# A nanobody interface with a CdiI immunity protein domain

The target is a CdiI immunity protein domain-containing protein from Enterobacterales, and the sequence used here may represent one domain of it.

Target sequence: MKTNYCILGNNYHIENVENIYDEISALDFNKTELEEVTRLDEDLFQLALNDGVVVDIGWYPSFEEGGEFIIQMIQNSDWDHPIIKISSGWDKNELIEKLNIVLEQLPFCLKS

The binder is a nanobody (VHH) of 126 residues.

Starting design: EVQLLESGGGEVQPGGSLRLSCAASGFTFSDYKMSWYRQAPGKQREWVSTINTYGATAYAESVKGRFTISRDNAKNTLYLQMSSLRAEDTAVYYCAAIPSTSALYRLGLPDPPVYWGQGTLVTVKP

Predicted complex (target, then binder):
């Protein structure tokens, strides 16, 4: 069972992963928001665990400068009441910091 | 089984208009973001436009202001209204479908497949 994942250039040990979708690691943060804007929508990253926990990242509003990344932890498909919902601007280090805050809540996740 | 069937291509004079359609089946259309791509002879396939599941749109700079993407979820159909056509718009146009991340959990897919249609040829006479 795979437990090692590279996300935004960082290695993580995460157990009990059912599914991972990662288009956020392909973004070029050396470019401006405008230069990447056609890639910036709600469907950038999703990590789903076997126990029904999901960590999701999207950019809102989709395809617009001046938006933001929204990082959410959802349980049992309850998108209306996320356990965690935090935001990040267009900055790779800020995005990694905010994602780490959320991933630290998972019982079997270790940053390496 | 997923199918994407493009139609509406043909020959047109410069400055003319065409409306492309992509009829979708075999999946829940409203769960998918939809895109148009095109490929001119001897060139790489290039992205044209995307419409996501709640209707936000993006366009390649080369078509902005001339092409309009839209979708009708009740008819499971994607559209591309093309106007002010130029010779450089000559290409085979393909529709593509990607499940949204809100649907990935329900679908259980480790990597979301990109589905492609067969293409429809648009020829703008020189």
């Amino acid at each position: 069972m795979k437990t090692n994942y590279c996300i935004l250039g960082n290695n993580y040990h995460i157990e009990n992963v059912e599914n991972i979708y990662d288009e956020i690691s392909a973004l070029d943060f050396n470019k401006t928001e405008l230069e990447e804007v056609t890639r910036l929508d709600e469907d950038l990253f999703q990590l789903a665990l076997n126990d029904g926990v999901v960590v999701d990242i999207g950019w809102y509003p989709s395809f617009e400068e001046g938006g933001e990344f929204i990082i959410q932890m959802i349980q049992n498909s309850d998108w209306d009441h996320p356990i965690i919902k935090i935001s990040s601007g267009w900055d790779k280090n800020e995005l990694i910091e905010k994602l780490n805050i959320v991933l630290e809540q998972l019982p079997f996740c270790l940053k390496s | 089984e997923v199918q994407l069937l493009e139609s509406g291509g043909g020959e047109v004079q410069p400055g003319g208009s065409l409306r492309l359609s992509c009829a979708a089946s075999g999946f829940t259309f409203s769960d998918y973001k939809m895109s148009w791509y095109r490929q001119a002879p001897g060139k790489q396939r290039e992205w044209v436009s995307t419409i996501n599941t709640y209707g936000a749109t993006a366009y390649a700079e080369s078509v902005k202001g001339r092409f309009t993407i839209s979708r009708d979820n009740a008819k499971n159909t994607l559209y591309l209204q093309m106007s002010s056509l130029r010779a450089e718009d000559t290409a085979v146009y393909y529709c593509a479908a990607i499940p949204s991340t809100s649907a990935l959990y329900r679908l259980g897919l480790p990597d979301p497949p990109v589905y492609w249609g067969q293409g429809t040829l648009v020829t703008v006479k020189p």

Both chains are numbered sequentially, without an antibody numbering scheme. The site on the target comprises T38 in a helix; N19, Y21, Q46, A48, G52, V54, D56, Y60 and Q72 in strands; and D41, E42, D43, S62, F63, S77 and W79 in loops. All structures and binding effects described here are computed, so they are plausible estimates rather than measurements.

In the starting design, the binder's CDR2 faces target T38, E42, S62 and F63, while CDR3 spreads over target N19, Y21, D43, Q46, A48 and V54. Binder K33 in CDR1 forms a salt bridge with target D41, and framework W47 rests against target T38. Each edit is made to the working design, the best design up to that point, and is carried forward only where stated.

## The surfaces facing target F63 and Y21

By the model's reckoning, the A58M variant is a weaker binder than the starting design. A58, in CDR2, lies against target T38 and F63, and with methionine there the complex cannot be predicted reliably. The space that holds a methyl group probably has little room for a longer side chain.

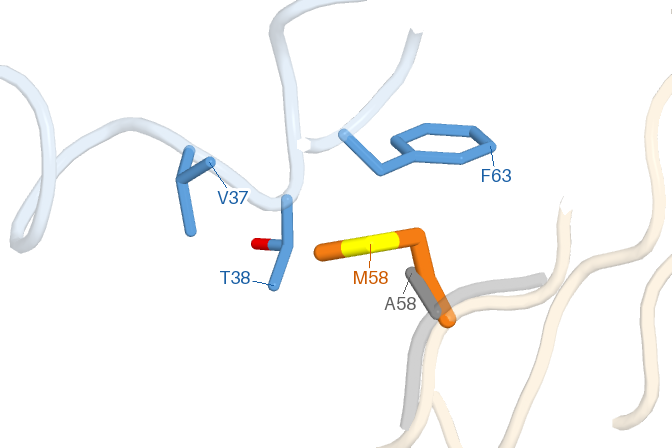
A58M laid onto the earlier design's pose, with the old side chain in gray, the new one in orange and target V37, T38 and F63 in blue. These views use one predicted model apiece and draw its polar contacts as dashes; the text goes by what most predictions agree on, which may be fewer bonds.

With P112E, predicted binding goes down. The CDR3 proline rests against target Y21, whereas the glutamate variant has no dependable placement on the target. One plausible cause is the added negative charge near a site that already holds the acidic run of D41, E42 and D43.

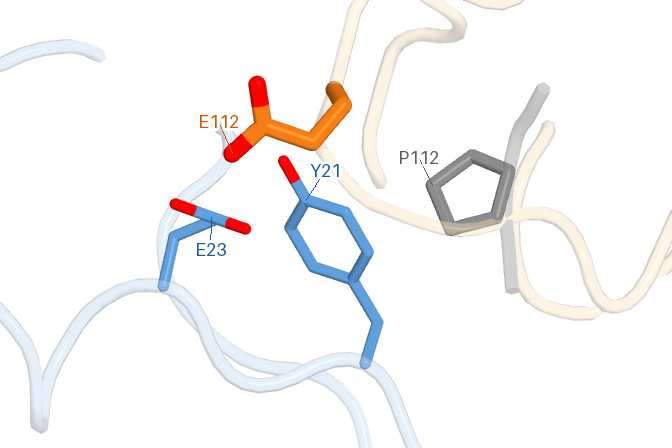
P112E laid onto the earlier design's pose, with target Y21 and E23.

The binder with L104I is predicted to underperform the working design. L104, also in CDR3, touches target Y21, and the edit leaves the binding arrangement uncertain. Isoleucine matches leucine in size but branches closer to the backbone, so the loss may reflect side-chain shape or loop conformation.

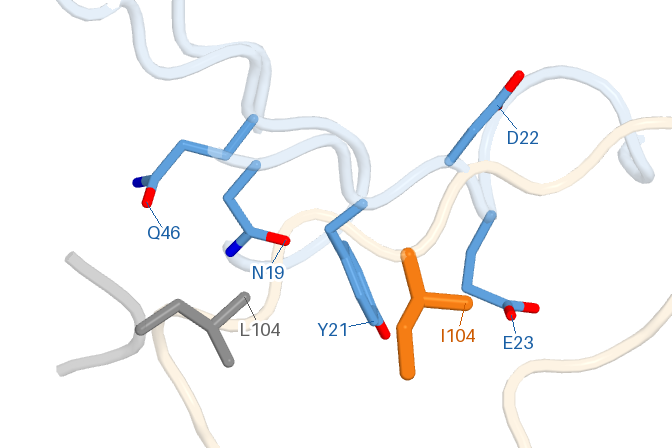
L104I laid onto the earlier design's pose, with target N19, Y21 and Q46.

## CDR2 and the target's loops

Under Y54H, the computed affinity moves upward. The CDR2 tyrosine simply leans on target E42, but histidine forms a hydrogen bond with it, and nearby binder N52 gains a hydrogen bond to target D41. A smaller ring with an NH donor appears to suit this acidic loop. Y54H enters the working design.

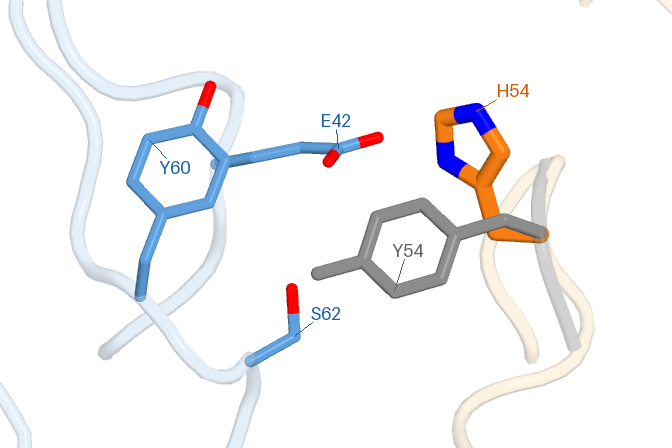
Y54H with target E42, Y60 and S62.

If the binder takes on A58K, its engagement with the target will likely be severely impaired. No trustworthy complex emerges once lysine replaces the alanine next to target T38 and F63. As with methionine, crowding is a reasonable explanation, and lysine may add the cost of partly burying a charge.

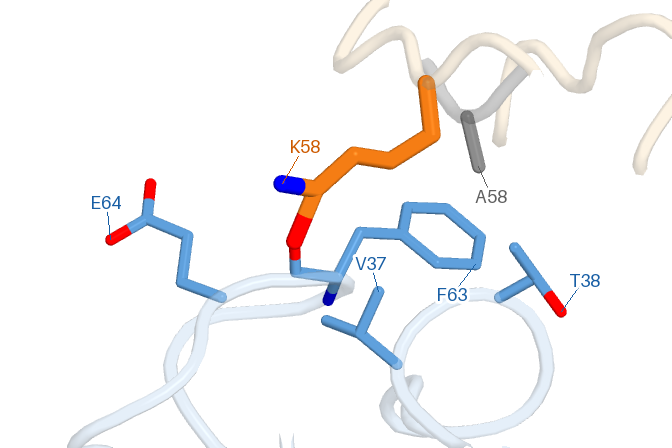
A58K with target V37, T38, F63 and E64.

The A56I variant is predicted to lose a great deal of affinity. A56 is another CDR2 alanine set against target F63, and the isoleucine variant cannot be positioned with any certainty. The loop seems to approach the aromatic ring too closely to admit a branched side chain, even a hydrophobic one.

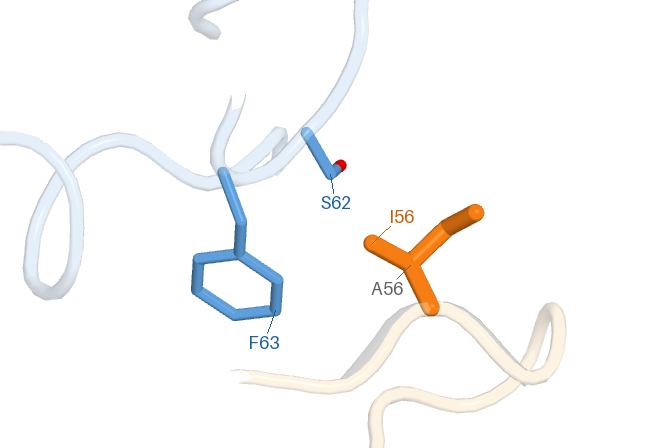
A56I laid onto the earlier design's pose, with target S62 and F63.

## Around target D41, D43 and F63

As modelled, the T101L variant binds more weakly than the working design. T101, in CDR3, sits against target Y21, D43 and Q46, hydrogen bonding to D43 through its hydroxyl and to D43 and Q46 through its backbone. Leucine keeps the packing and the backbone bond to D43 but gives up the other bonds, and binder L104 loses contact with target Y21. The added hydrophobic surface apparently fails to repay these losses.

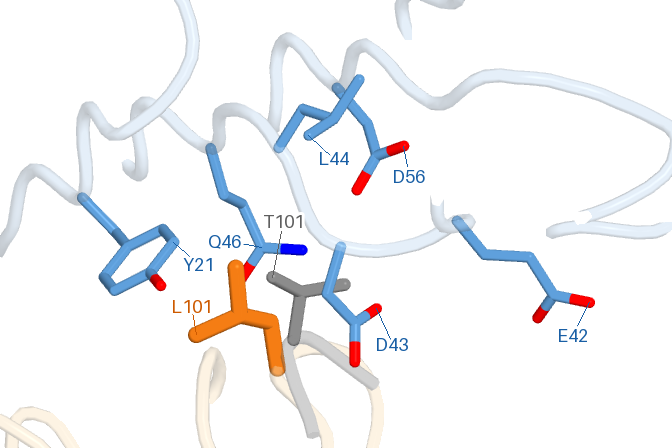
T101L with target Y21, D43, Q46 and their neighbours.

For N52S, predicted binding drops sharply. In the working design, this CDR2 asparagine hydrogen bonds to target D41 and S62 and lies against F63; with serine, the model finds no convincing binding mode. Serine is also polar, but it is probably too short to link the target loops as the amide does.

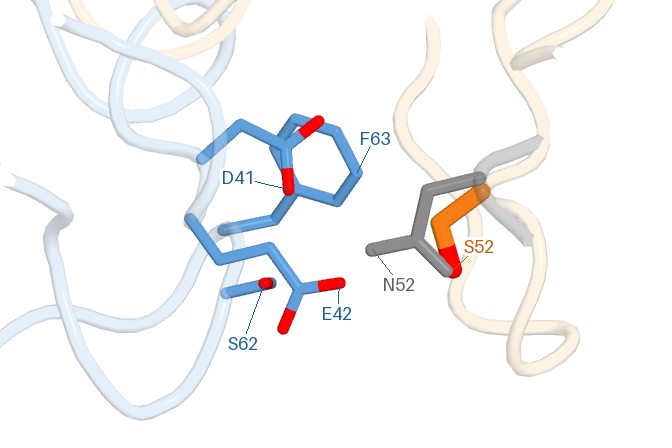
N52S laid onto the earlier design's pose, with target D41, E42, S62 and F63.

The binder with P112R is expected to outbind the working design by a wide margin. Proline offers only packing against target Y21. Arginine lies along target Y21 and D43, hydrogen bonds to Y21 and to the D43 backbone, and forms a salt bridge with D43. Elsewhere, binder P110 gains a backbone hydrogen bond to target N19, while binder L104 parts from target Y21. A long cationic side chain seems well matched to an aromatic ring beside a carboxylate, which also fits the poor result with glutamate. P112R joins Y54H in the working design.

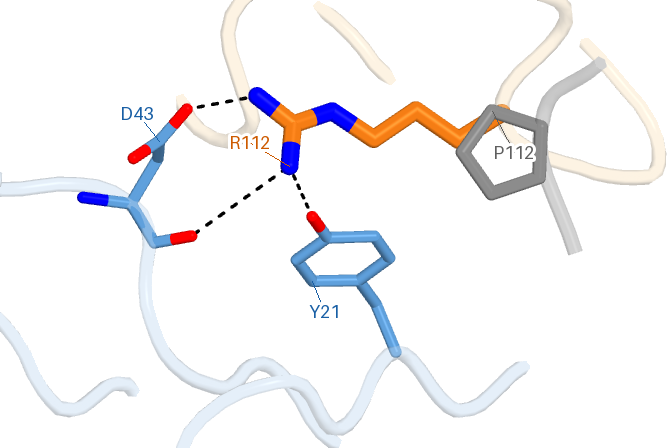
P112R with target Y21 and D43.

Under A56Y, the modelled affinity falls steeply. The close fit of alanine against target F63 gives way to a complex too uncertain to interpret. Tyrosine can stack with phenylalanine where space allows, but this result, like that for isoleucine, suggests that there is too little here.

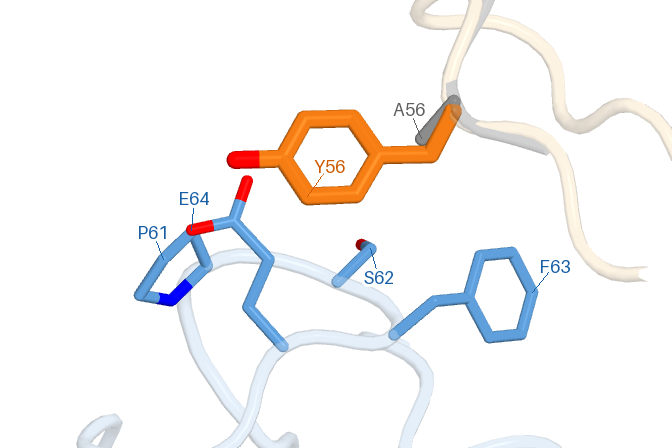
A56Y laid onto the earlier design's pose, with target P61, S62, F63 and E64.

If the binder takes on A56G, its hold on the target will likely be weakened. Glycine only grazes target S62 and F63, where alanine sits firmly against F63, and binder R112 loses its hydrogen bond to the target D43 backbone. Removing the methyl group may leave a gap or loosen CDR2. Alanine thus ranks above both the smaller and the larger replacements tried.

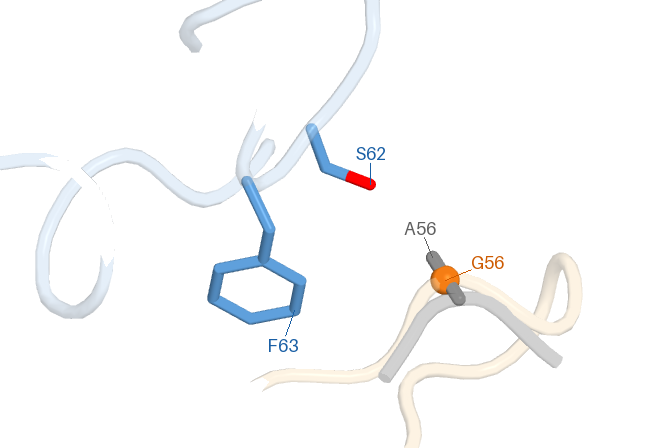
A56G with target S62 and F63.

## CDR3 beside target Y21 and D43

The R112G variant loses much of its predicted affinity. Glycine makes no lasting contact with the target, so the arginine's interactions with target Y21 and D43 disappear. Also lost are a salt bridge from binder K33 to target D43 and the backbone bond from binder P110 to target N19, although binder L104 returns to target Y21. The arginine may therefore help hold other parts of the interface in place.

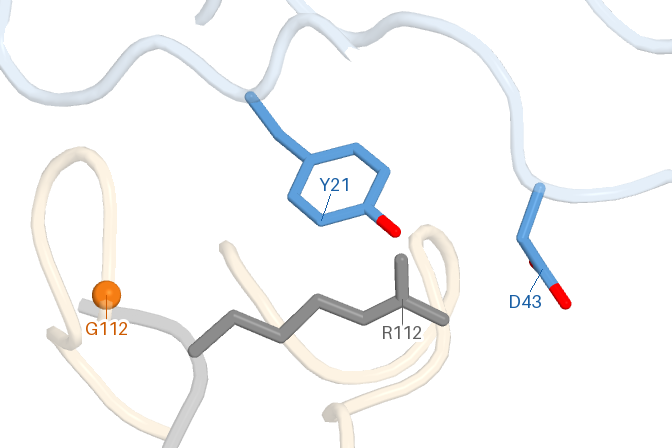
R112G with target Y21 and D43.

By the model's estimate, the R112K variant is a weaker binder than the working design. Lysine still lies against target Y21, but it reproduces neither the arginine's hydrogen bonds nor its salt bridge with target D43. Positive charge alone appears insufficient: the flat guanidinium group can donate hydrogen bonds across a wider span than lysine's amine.

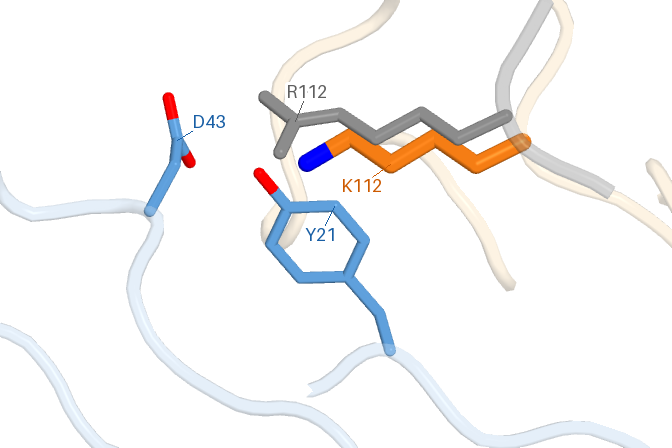
R112K with target Y21 and D43.

With T101Y, computed binding goes down markedly. Threonine fits among target Y21, D43 and Q46, with a backbone hydrogen bond to Q46, while the tyrosine variant has no well-defined position on the target. A large, rigid ring probably exceeds the available space.

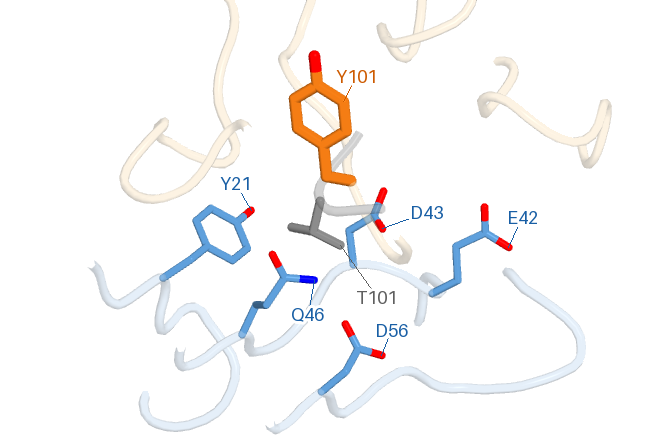
T101Y with target Y21, E42, D43, Q46 and D56.

The binder with T101L, now in the presence of R112, is predicted to roughly match the working design. Leucine retains the threonine's contacts with target Y21, D43 and Q46, reaches target F45 and adds a backbone hydrogen bond to D43, but binder R112 loses its bond to the D43 backbone. Here the threonine hydroxyl has no bond to D43 to forfeit, which may explain why an edit that was costly earlier is now tolerated. The working design keeps threonine.

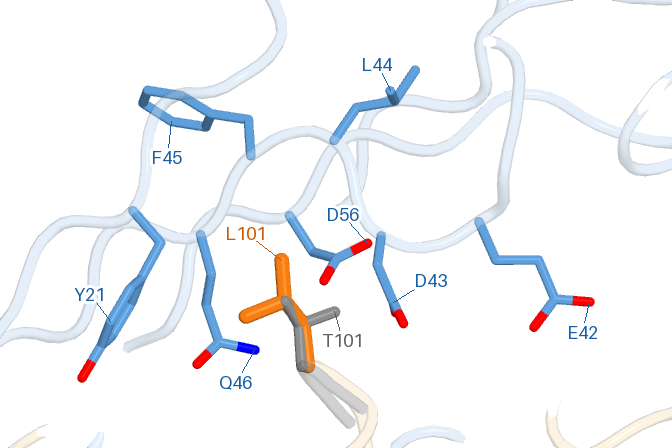
T101L with target Y21, D43, F45, Q46 and their neighbours.

## The target's strands and adjoining loops

Under S102R, the predicted affinity rises. The CDR3 serine makes only glancing contact with target Q46 and W79, whereas arginine lies against W79 and hydrogen bonds to target Y60. Binder Y105 also gains a hydrogen bond to the backbone of target G52. The longer side chain seems to use an aromatic surface that serine can hardly reach. S102R is carried forward alongside Y54H and P112R.

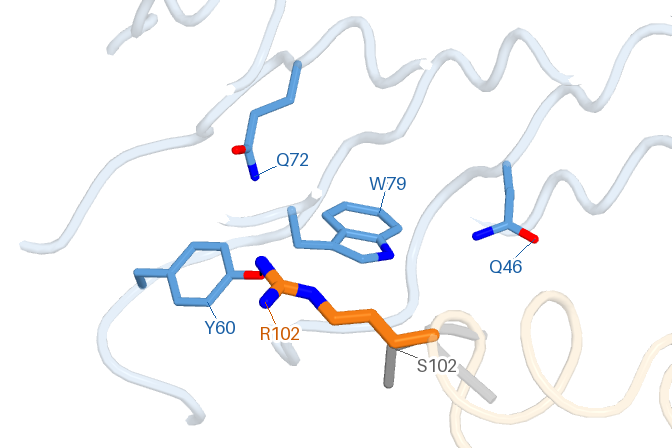
S102R with target Q46, Y60, Q72 and W79.

If the binder takes on N52L, its engagement with the target is expected to suffer. Leucine fits against target D41 and F63 but cannot make the asparagine's hydrogen bonds to D41 and S62. Binder L109 gains a backbone bond to target N19, while binder Y105 loses its bond to target G52. Together with the serine result, this suggests that position 52 needs both reach and polarity.

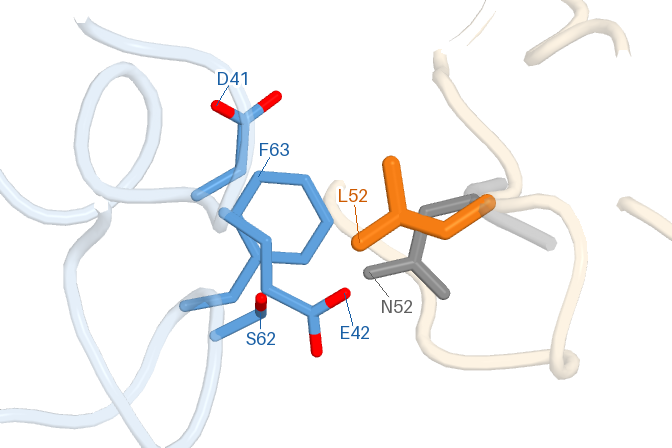
N52L with target D41, E42, S62 and F63.

The T101L variant of the design containing R102 keeps about the same predicted affinity. Leucine again preserves the threonine's contacts while adding target F45 and a backbone hydrogen bond to target D43. This time the accompanying loss is the bond from binder Y105 to target G52. Gains and losses appear to balance, and the edit is not adopted.

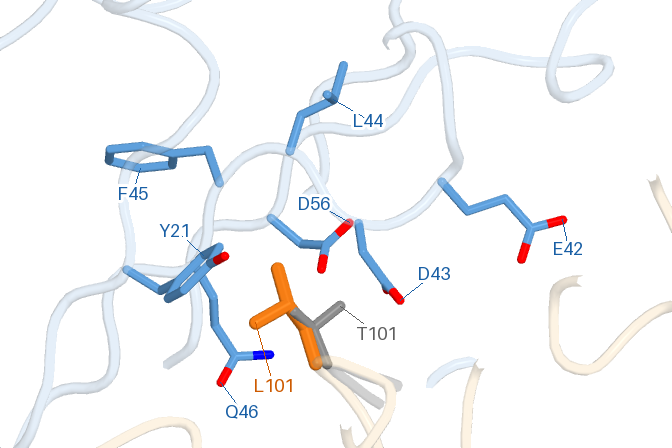
T101L with target Y21, D43, F45, Q46 and nearby residues.

In the model's assessment, the T101V variant binds less well than the working design. Valine touches target Y21, D43 and Q46 as threonine does, but its backbone bonds to D43 instead of Q46. The bonds from binder Y105 to target G52 and from binder P110 to target N19 are lost. Valine lacks both threonine's hydroxyl and leucine's reach to target F45, which may leave it with nothing to offset these losses, although the local contacts do not explain why they occur.

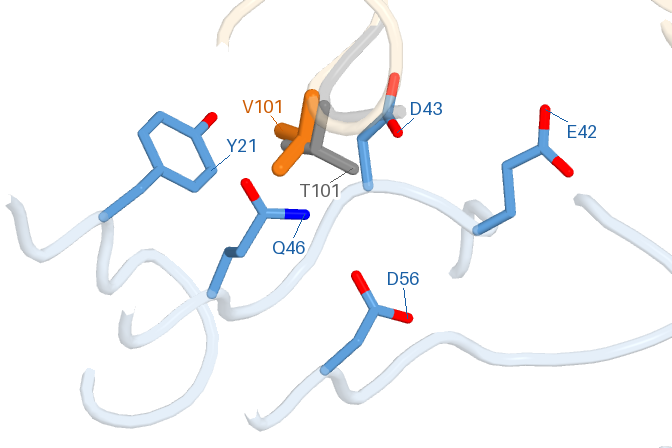
T101V with target Y21, E42, D43, Q46 and D56.

## The interface as a whole

The best design in the series carries Y54H, S102R and P112R. It is predicted to bind far better than the starting design, and its interface is modelled with confidence.

Final design: EVQLLESGGGEVQPGGSLRLSCAASGFTFSDYKMSWYRQAPGKQREWVSTINTHGATAYAESVKGRFTISRDNAKNTLYLQMSSLRAEDTAVYYCAAIPSTRALYRLGLPDRPVYWGQGTLVTVKP

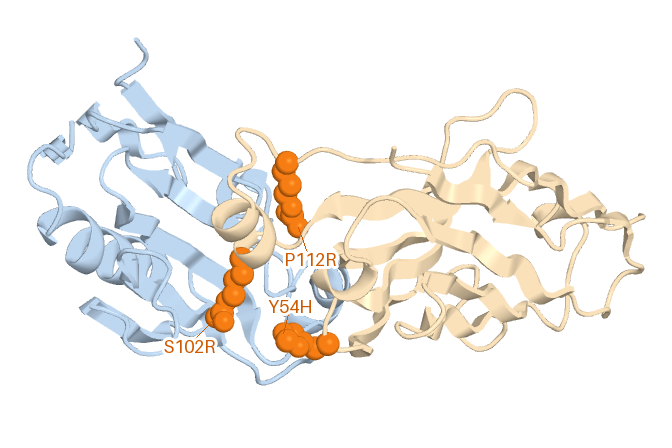
The whole final complex, with the target in pale blue, the binder in pale orange and the side chains that differ from the start as orange spheres.

In CDR3, the predictions favor long side chains that combine aromatic packing with hydrogen bonding. Arginine at binder position 112, engaging target Y21 and D43, gives the largest predicted gain, and arginine at 102 extends the interface to target Y60 and W79. Position 101 suits threonine, with leucine about equal in designs containing R112, and position 104 prefers leucine to isoleucine in the starting design. Binder Y105 covers target A48 and V54 and bonds to G52, while the backbone of binder P110 bonds to target N19, though neither position is varied here.

In CDR2, the predictions favor a close fit with compact hydrogen-bonding groups: asparagine at 52 to link target D41 and S62, histidine at 54 for target E42, and alanine at 56 and 58 against target F63. Binder K33 and W47, also unvaried, flank this patch through their contacts with target D41 and T38, respectively.

The models argue against enlarging either alanine, removing the methyl group at 56, or putting serine or leucine at 52. They also disfavor tyrosine or valine at 101 and every alternative to arginine examined at 112, even lysine with its matching charge.